# Reshaping a minibinder against an ADF-H domain

Our target was an ADF-H domain-containing protein from the Onchocercidae, and the sequence here may cover just one domain of it. The site spanned a short helix, neighboring strands and the loops around them.

Target sequence: MTDALKICAIPEDLKDELERFRFSRRRSTNALILKIDPVKQLIMLDQKLEDCDPNMICDELPVQQPRYIVISYERVHDDGRLSYPLSLVFYSPSGCNPQLRMMYAGSRNNLARECKLNRVFVS

Starting minibinder, 73 residues: SDEEFRARLKRIIAEVIESMGLKDPKDRKVARETAADFAEQYMAEGGPSFKDDHQLAFLLKLWILIAIMDANQ

Backbone model:
Amino acid sequence: MTDALKICAIPEDLKDELERFRFSRRRSTNALILKIDPVKQLIMLDQKLEDCDPNMICDELPVQQPRYIVISYERVHDDGRLSYPLSLVFYSPSGCNPQLRMMYAGSRNNLARECKLNRVFVS
Amino acid sequence: SDEEFRARLKRIIAEVIESMGLKDPKDRKVARETAADFAEQYMAEGGPSFKDDHQLAFLLKLWILIAIMDANQ
């Protein structure tokens, strides 16, 4: 069996956006919502939410399409040092197209690894 | 210890669910079941590497809202 798994590409401009997001140094909680273009097999930015809460994020999620959600929050360490760790939440609603779900599931670990995401949560 | 962290998660879960003010019994049931699954996945993926209860509460609330949205389709 010689078929290669198609893992959706992470374009350089998205990698740059994630890096800027990681080092934004904002006190608030912020989120990037990412999607896959299934024709081009590319991961791309769908929406950027600044100073958000969970309700605001959910309002932006499509009912029957998957998304990746990258969340940045400010952490204050015991010595007063600040950091901005990133967490990944995989939104995979039960009613979505199975092929599209598989594309997201297949690309998730590479996205987390390439973008140095700290935690991965799968819904 | 795992036992101490699990107790901490139970308190956070109770506080988050109460704060959400869910009025529909179906939504409350989904919230409790989802919180249990969240706690197990969090423990399995290395436990409390983040010691910030605020961050835990945020992620838990997000996960519960996602689960309610999915269940109500």

All the structures and binding effects we will look at were predicted by computation, and none was measured.

At the start, the binder's third helix lay along target Pro54, Ile57, Leu61 and Tyr91, while its second helix met target Arg119 and Phe121. Every mutation was in the binder, and each variant was built from the running best and compared with it.

## 1. K61Q and Q73L

Together, K61Q and Q73L were predicted to be neutral. Binder position 61, in helix 3, moved from target Pro54 to Val122 and Ser123, and the binder's last residue lost its hydrogen bond to target Val63. The whole binder sat differently, so these were more than local changes. The start remained the running best.

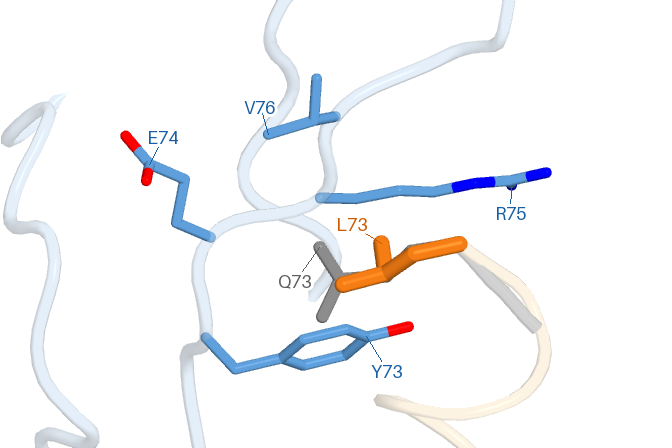
Q73L near target Glu74, Arg75 and Val76 (blue), with the old side chain gray, the new one orange and the old binder overlaid on the new pose. Here and below, any dashes link polar atoms that lie close in one sampled model; only those that persist from model to model count as bonds in the text.

## 2. S1N, L59V and D70E

With S1N, L59V and D70E, the modelled interface neither improved nor deteriorated. Again the pose shifted: binder position 59 traded target Phe121 for Cys58, and binder Glu70 lacked the aspartate's hydrogen bonds to target Ser94. Position 1 had no lasting contact either way, and nothing was carried forward.

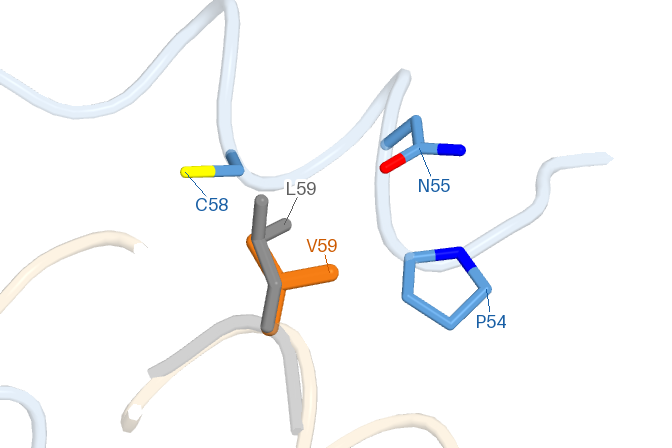
L59V near target Pro54, Asn55 and Cys58, with the old binder overlaid on the new pose.

## 3. M69R

M69R was predicted to be highly beneficial. The methionine, late in helix 3, had rested against target Leu61 and Tyr91. Arginine hydrogen-bonded to target Tyr91 and the backbone of Cys58 and Leu61, and also touched Val63. Backbone carbonyls near a helix end often lack partners, so a long, polar side chain probably suited this spot. This variant became the running best.

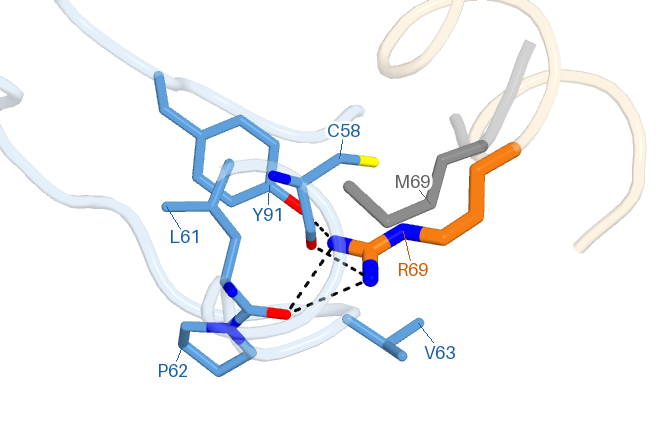
M69R beside target Cys58, Leu61, Val63 and Tyr91.

## 4. L62P and Q73V

L62P with Q73V made the modelled interface deteriorate sharply, and both were dropped. Binder Leu62 had covered target Pro54, Ile57 and Cys58. Proline lost Cys58, whereas binder Val73 preserved the contact with target Val63. Proline may have distorted the middle of helix 3, though the mutations were not tested separately.

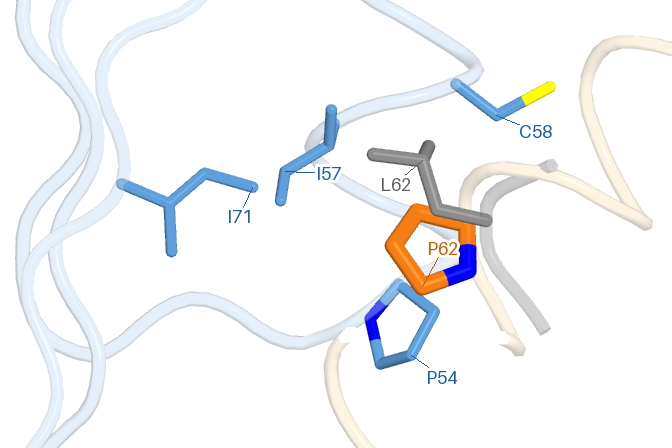
L62P beside target Pro54, Ile57 and Cys58.

## 5. W63M and R69Q

The pair W63M and R69Q was predicted to be harmless, and the running best stood. Binder Met63 kept target Ser123 but lost the tryptophan's contacts with Phe121 and Val122. Binder Gln69 only grazed the patch where arginine had made hydrogen bonds. The contacts did not explain why this cost so little, unless new packing by binder Glu45 and Asp70 compensated.

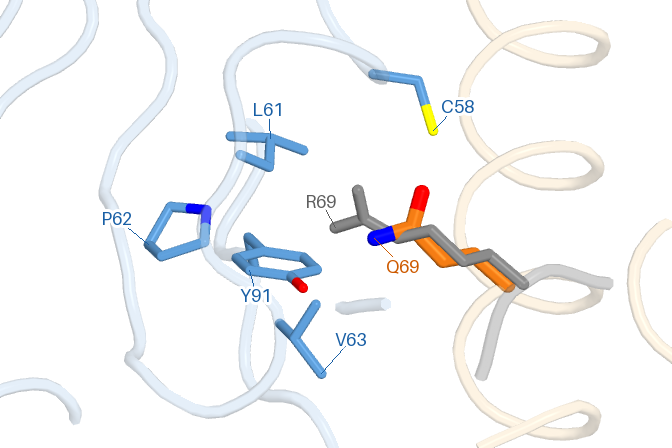
R69Q beside target Cys58, Leu61 and Val63.

## 6. F58H

On its own, F58H was computed to be strongly unfavorable. Binder Phe58, in helix 3, had spread across target Thr29, Cys52, Asp53, Pro54, Ile57 and Ile71, but histidine held only Thr29 and Pro54. The smaller, more polar ring probably filled this partly hydrophobic patch poorly. Phenylalanine stayed.

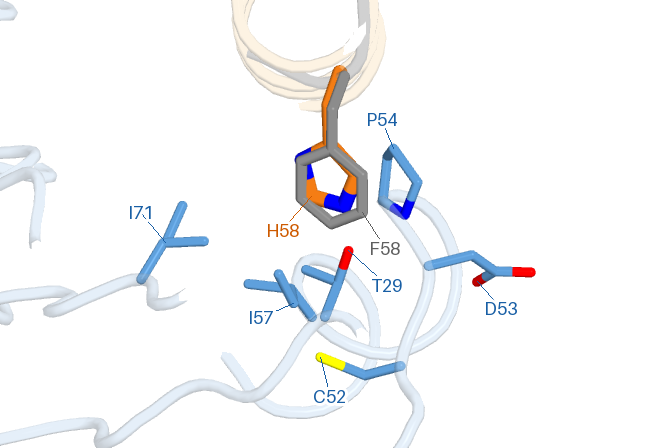
F58H among target Thr29, Pro54, Ile57 and Ile71.

## 7. E45A and I66W

Next came E45A and I66W, predicted to be neutral and not retained. In helix 2, binder Ala45 touched target Phe121, where glutamate had only brushed Arg119 and Val120. Binder Trp66 kept target Leu61 and Tyr91 and added Cys58, Ile69, Val89 and Ser123. Notice that broader contact brought no predicted gain.

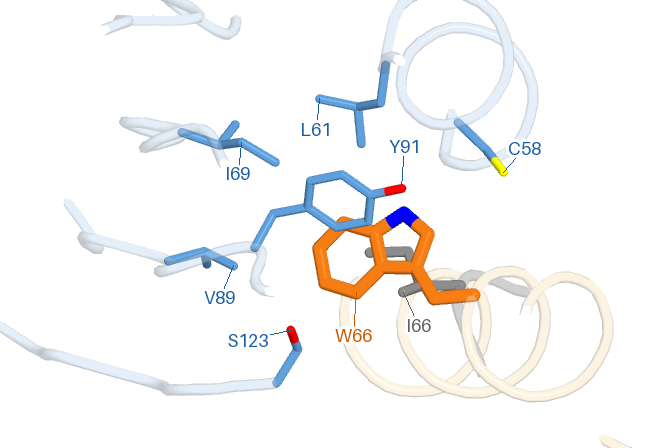
I66W among target Leu61, Ile69, Val89 and Tyr91.

## 8. Q41I, E45V and R69K

Q41I, E45V and R69K left the modelled interface about as good as before. Binder Ile41 lost glutamine's hydrogen bond to the target Val122 backbone, and binder Val45 made no lasting contact. Lysine, also a flexible cation, reproduced arginine's bonds to the backbone of target Cys58 and Leu61, though not the one to Tyr91. The running best was unchanged.

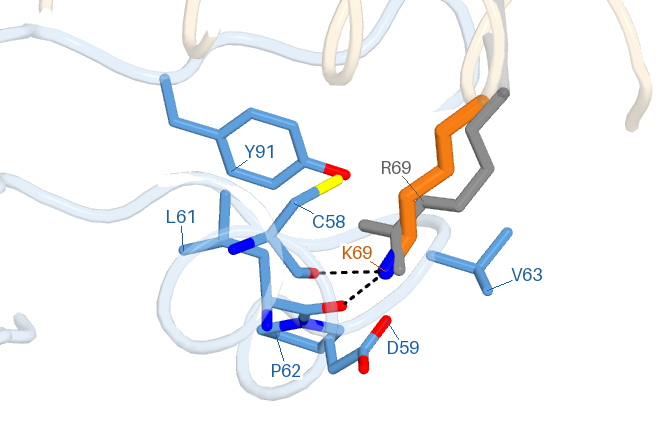
R69K beside target Cys58, Leu61 and Tyr91.

## 9. L62Y and R69W

L62Y and R69W were predicted to be severely deleterious and were discarded. The old leucine and arginine had both met target Cys58, but this variant could not be placed reliably, leaving no new contacts to read. Bulky aromatic rings may have crowded the target helix.

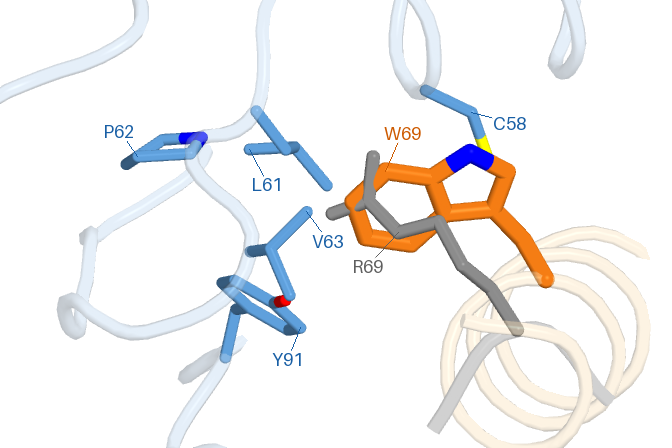
R69W with target Cys58, Leu61, Val63 and Tyr91.

## 10. E45Q and Q55E

The computed effect of E45Q with Q55E was negligible, so neither was kept. Binder Gln45 gained a hydrogen bond to the target Val120 backbone. Early in helix 3, binder Glu55 bonded to target Tyr73 as well as Ser87, the glutamine's partner. Such bonds may do little more than replace bonds to water.

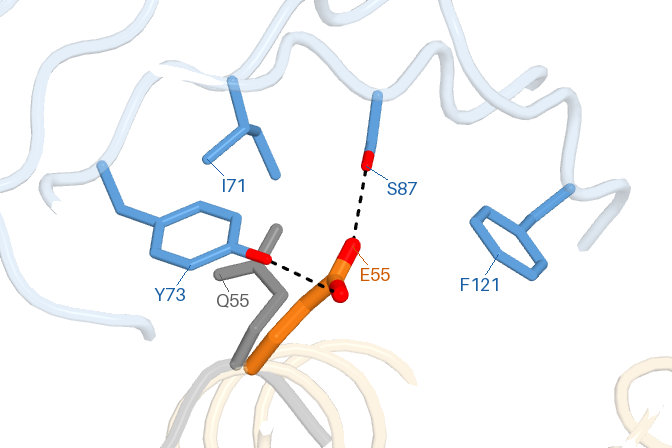
Q55E beside target Tyr73 and Ser87.

## 11. E45L, H54K and W63H

With E45L, H54K and W63H, the modelled interface improved. Binder Leu45 lay against target Arg119 and Phe121, where glutamate had made only glancing contact. Binder His63 kept target Phe121 and Ser123 and exchanged Val122 for Val89, while binder Lys54 lost histidine's faint contacts. Hydrophobic packing by leucine may have helped, but no mutation was isolated. All three entered the running best.

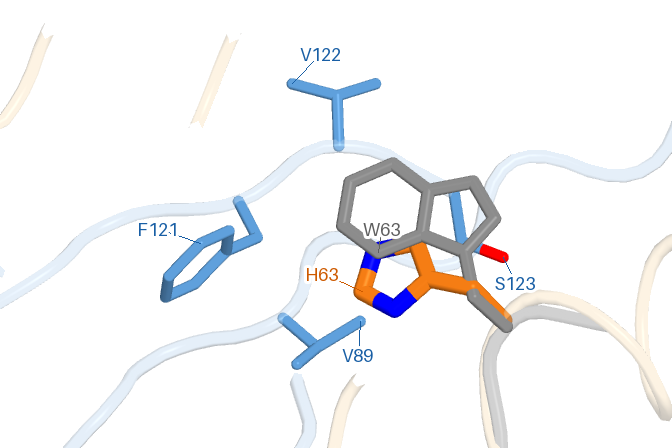
W63H beside target Val89, Phe121 and Ser123.

## 12. F50E and L59F

F50E and L59F were together predicted to be neutral. In the loop before helix 3, binder Glu50 replaced packing against target Arg119 with salt bridges to Arg75 and Arg119. Binder Phe59 reached beyond target Ser87 and Phe121 to Ile71, Tyr73 and Val89. These richer contacts left the tie unexplained, and the pair was not adopted.

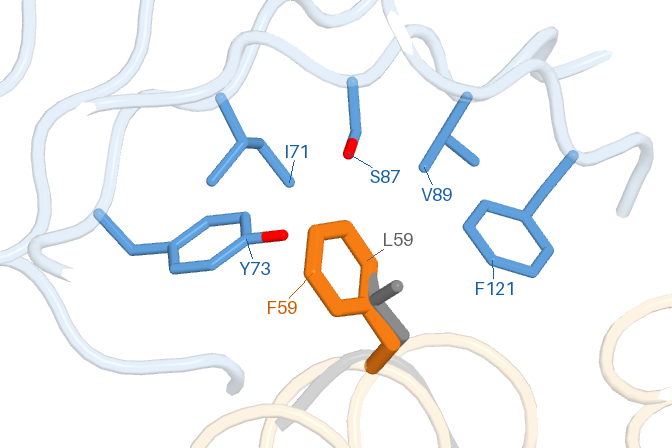
L59F among target Ile71, Tyr73, Val89 and Phe121.

## 13. H63F, I66M and R69Q

H63F, I66M and R69Q were predicted to be harmless, leaving the running best in place. Binder Phe63 added target Val122, and binder Met66 kept target Leu61 and Tyr91 but lost Ser123. Once more, glutamine at binder position 69 gave up arginine's hydrogen bonds, suggesting that those particular bonds were dispensable.

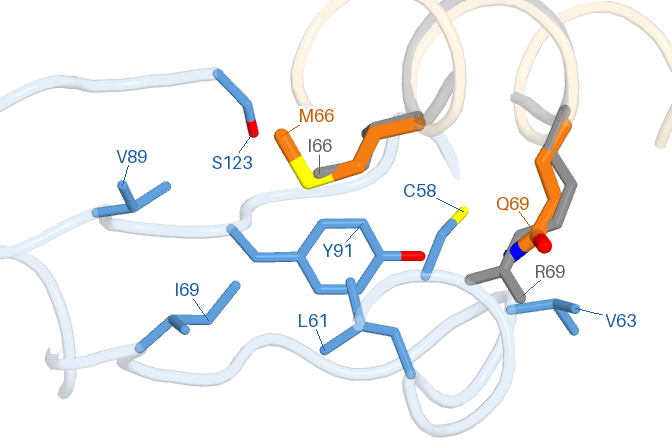
R69Q and I66M near target Cys58, Leu61, Val63 and Tyr91.

## 14. Q55M and R69P

Q55M plus R69P was computed to be unfavorable and was set aside. Binder Met55 touched target Ile71 in addition to Tyr73, but binder Pro69 lost all of arginine's contacts. Binder Asp70 and Gln73 also let go of target Ser94 and Val63, as though proline had disturbed the end of helix 3.

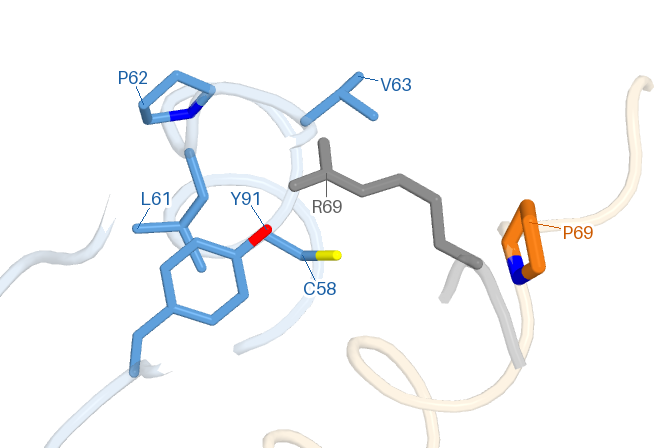
R69P near target Cys58, Leu61, Val63 and Tyr91.

## 15. F58M, L62W and R69F

Under F58M, L62W and R69F, the modelled interface deteriorated greatly, and none was kept. The original side chains had gripped the target around Pro54, Ile57 and Cys58. No dependable binding geometry emerged for their replacements, so we cannot divide the blame.

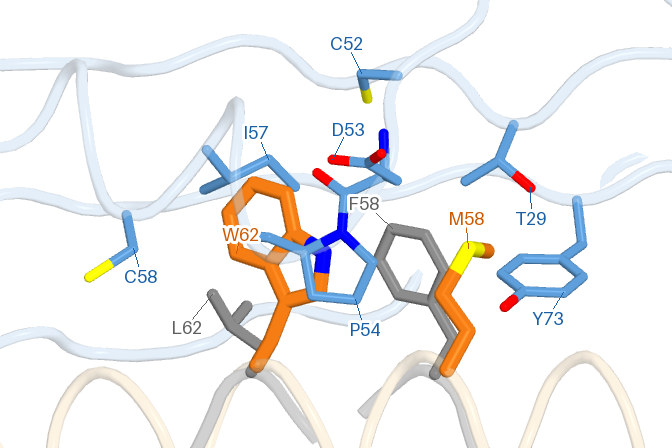
L62W and F58M near target Pro54, Ile57 and Cys58, with the variant overlaid on the earlier design's pose.

## 16. S1G and Y42V

S1G with Y42V was predicted to be helpful. Position 1 still had no lasting contact, and binder Val42, in helix 2, touched target Phe121 as tyrosine had. The gains lay elsewhere: the binder's Ser49 backbone bonded to target Arg119, binder Asp52 formed a salt bridge with target Arg75, and binder Leu62 regained target Cys58. Perhaps the smaller side chain let the binder settle, although Y42V was not tested alone. Both mutations joined the running best.

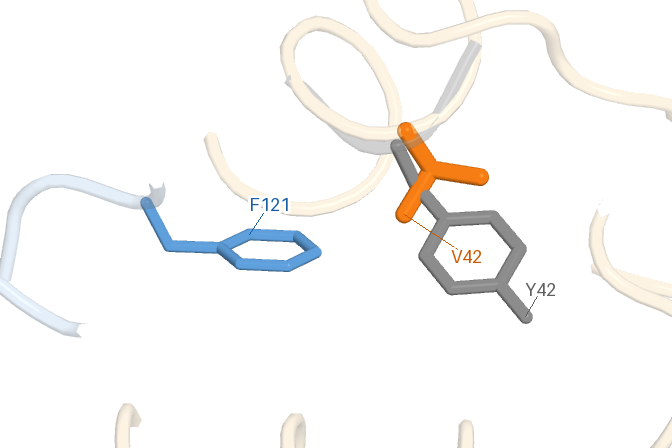
Y42V beside target Phe121.

## 17. Q55E and I66M

The modelled interface held level with Q55E and I66M. Binder Glu55 kept target Tyr73 and added Pro85 and a salt bridge to Arg119, while binder Met66 lost target Ser123. The effects may have been small or may have cancelled, and neither mutation went forward.

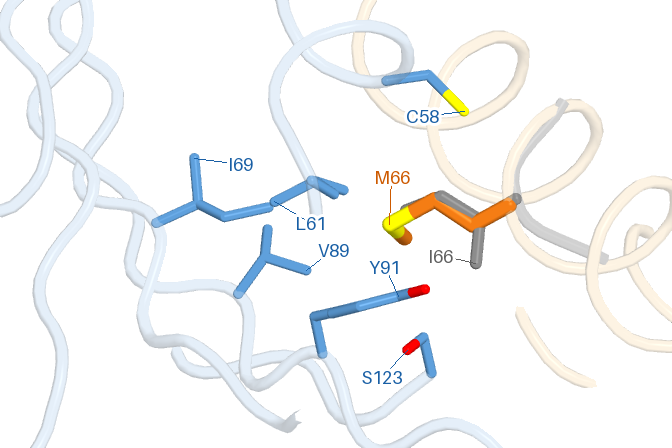
I66M near target Leu61, Tyr91 and Ser123.

## 18. L65R

L65R was predicted to be neutral. In helix 3, leucine had leaned on target Pro54, Asn55 and Cys58, whereas arginine kept Cys58 and hydrogen-bonded to Asn55. A polar contact could apparently stand in for some packing here. The running best kept leucine.

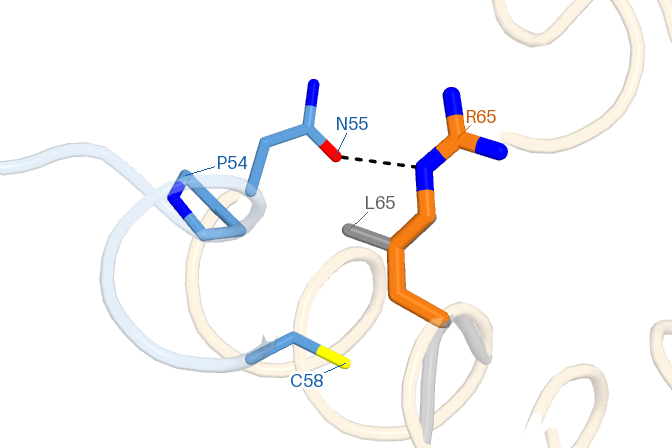
L65R beside target Pro54, Asn55 and Cys58.

## 19. L45M and L62W

L45M and L62W were computed to be very unfavorable and were rejected. Binder Met45 added target Val120, while binder Trp62 lost target Cys58 and reached Leu61, Ile69, Ile71 and Val89. The salt bridge from binder Asp52 disappeared, as did some packing by binder Phe58 and Leu65. The large indole may have displaced its neighbors.

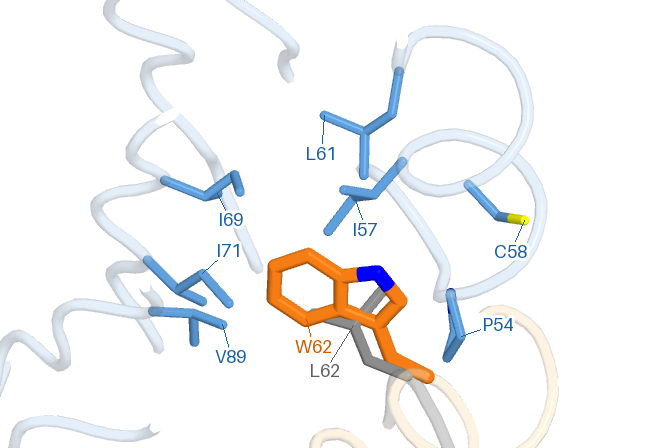
L62W among target Pro54, Ile57, Leu61 and Ile71.

## What this target wants from a binder

The overall best was variant 16, carrying S1G, Y42V, E45L, H54K, W63H and M69R. It was predicted to be far better than the start, and its interface was modelled with confidence.

Final sequence: GDEEFRARLKRIIAEVIESMGLKDPKDRKVARETAADFAEQVMALGGPSFKDDKQLAFLLKLHILIAIRDANQ

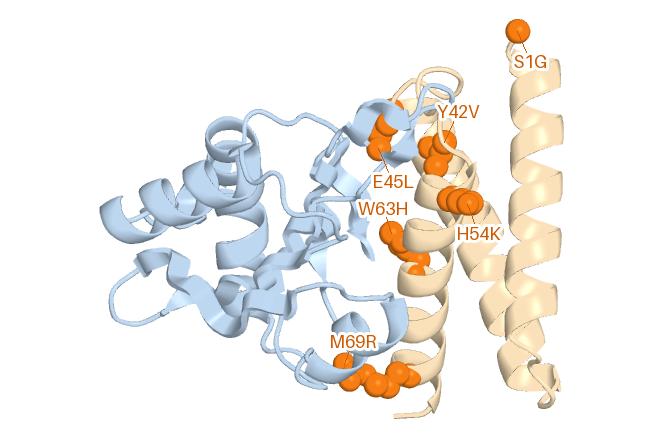
The final complex, with the target pale blue, the binder pale orange and the side chains changed from the start as orange spheres.

So what should we take away? The predictions favored a hydrophobic center on binder helix 3, with phenylalanine at 58 and leucine at 62 against target Pro54 and Ile57. At binder position 69, facing target Cys58, Leu61 and Tyr91, they favored a long, polar side chain. Arginine gave the only gain traced to a single mutation, while lysine and glutamine were tolerated alongside other changes.

Around target Phe121, the favored design carried Val42, Leu45 and His63, each introduced with other mutations, and its loop offered polar partners to target Arg75 and Arg119. Binder positions 55, 63, 65 and 66 accepted varied side chains.

The predictions argued against histidine at 58, and against variants with proline in helix 3 or bulky aromatics at 62. Aromatics at 69 appeared only with those at 62, so their own cost remained unknown. Above all, they favored preserving the fit of binder Phe58 and Leu62 over simply adding contacts.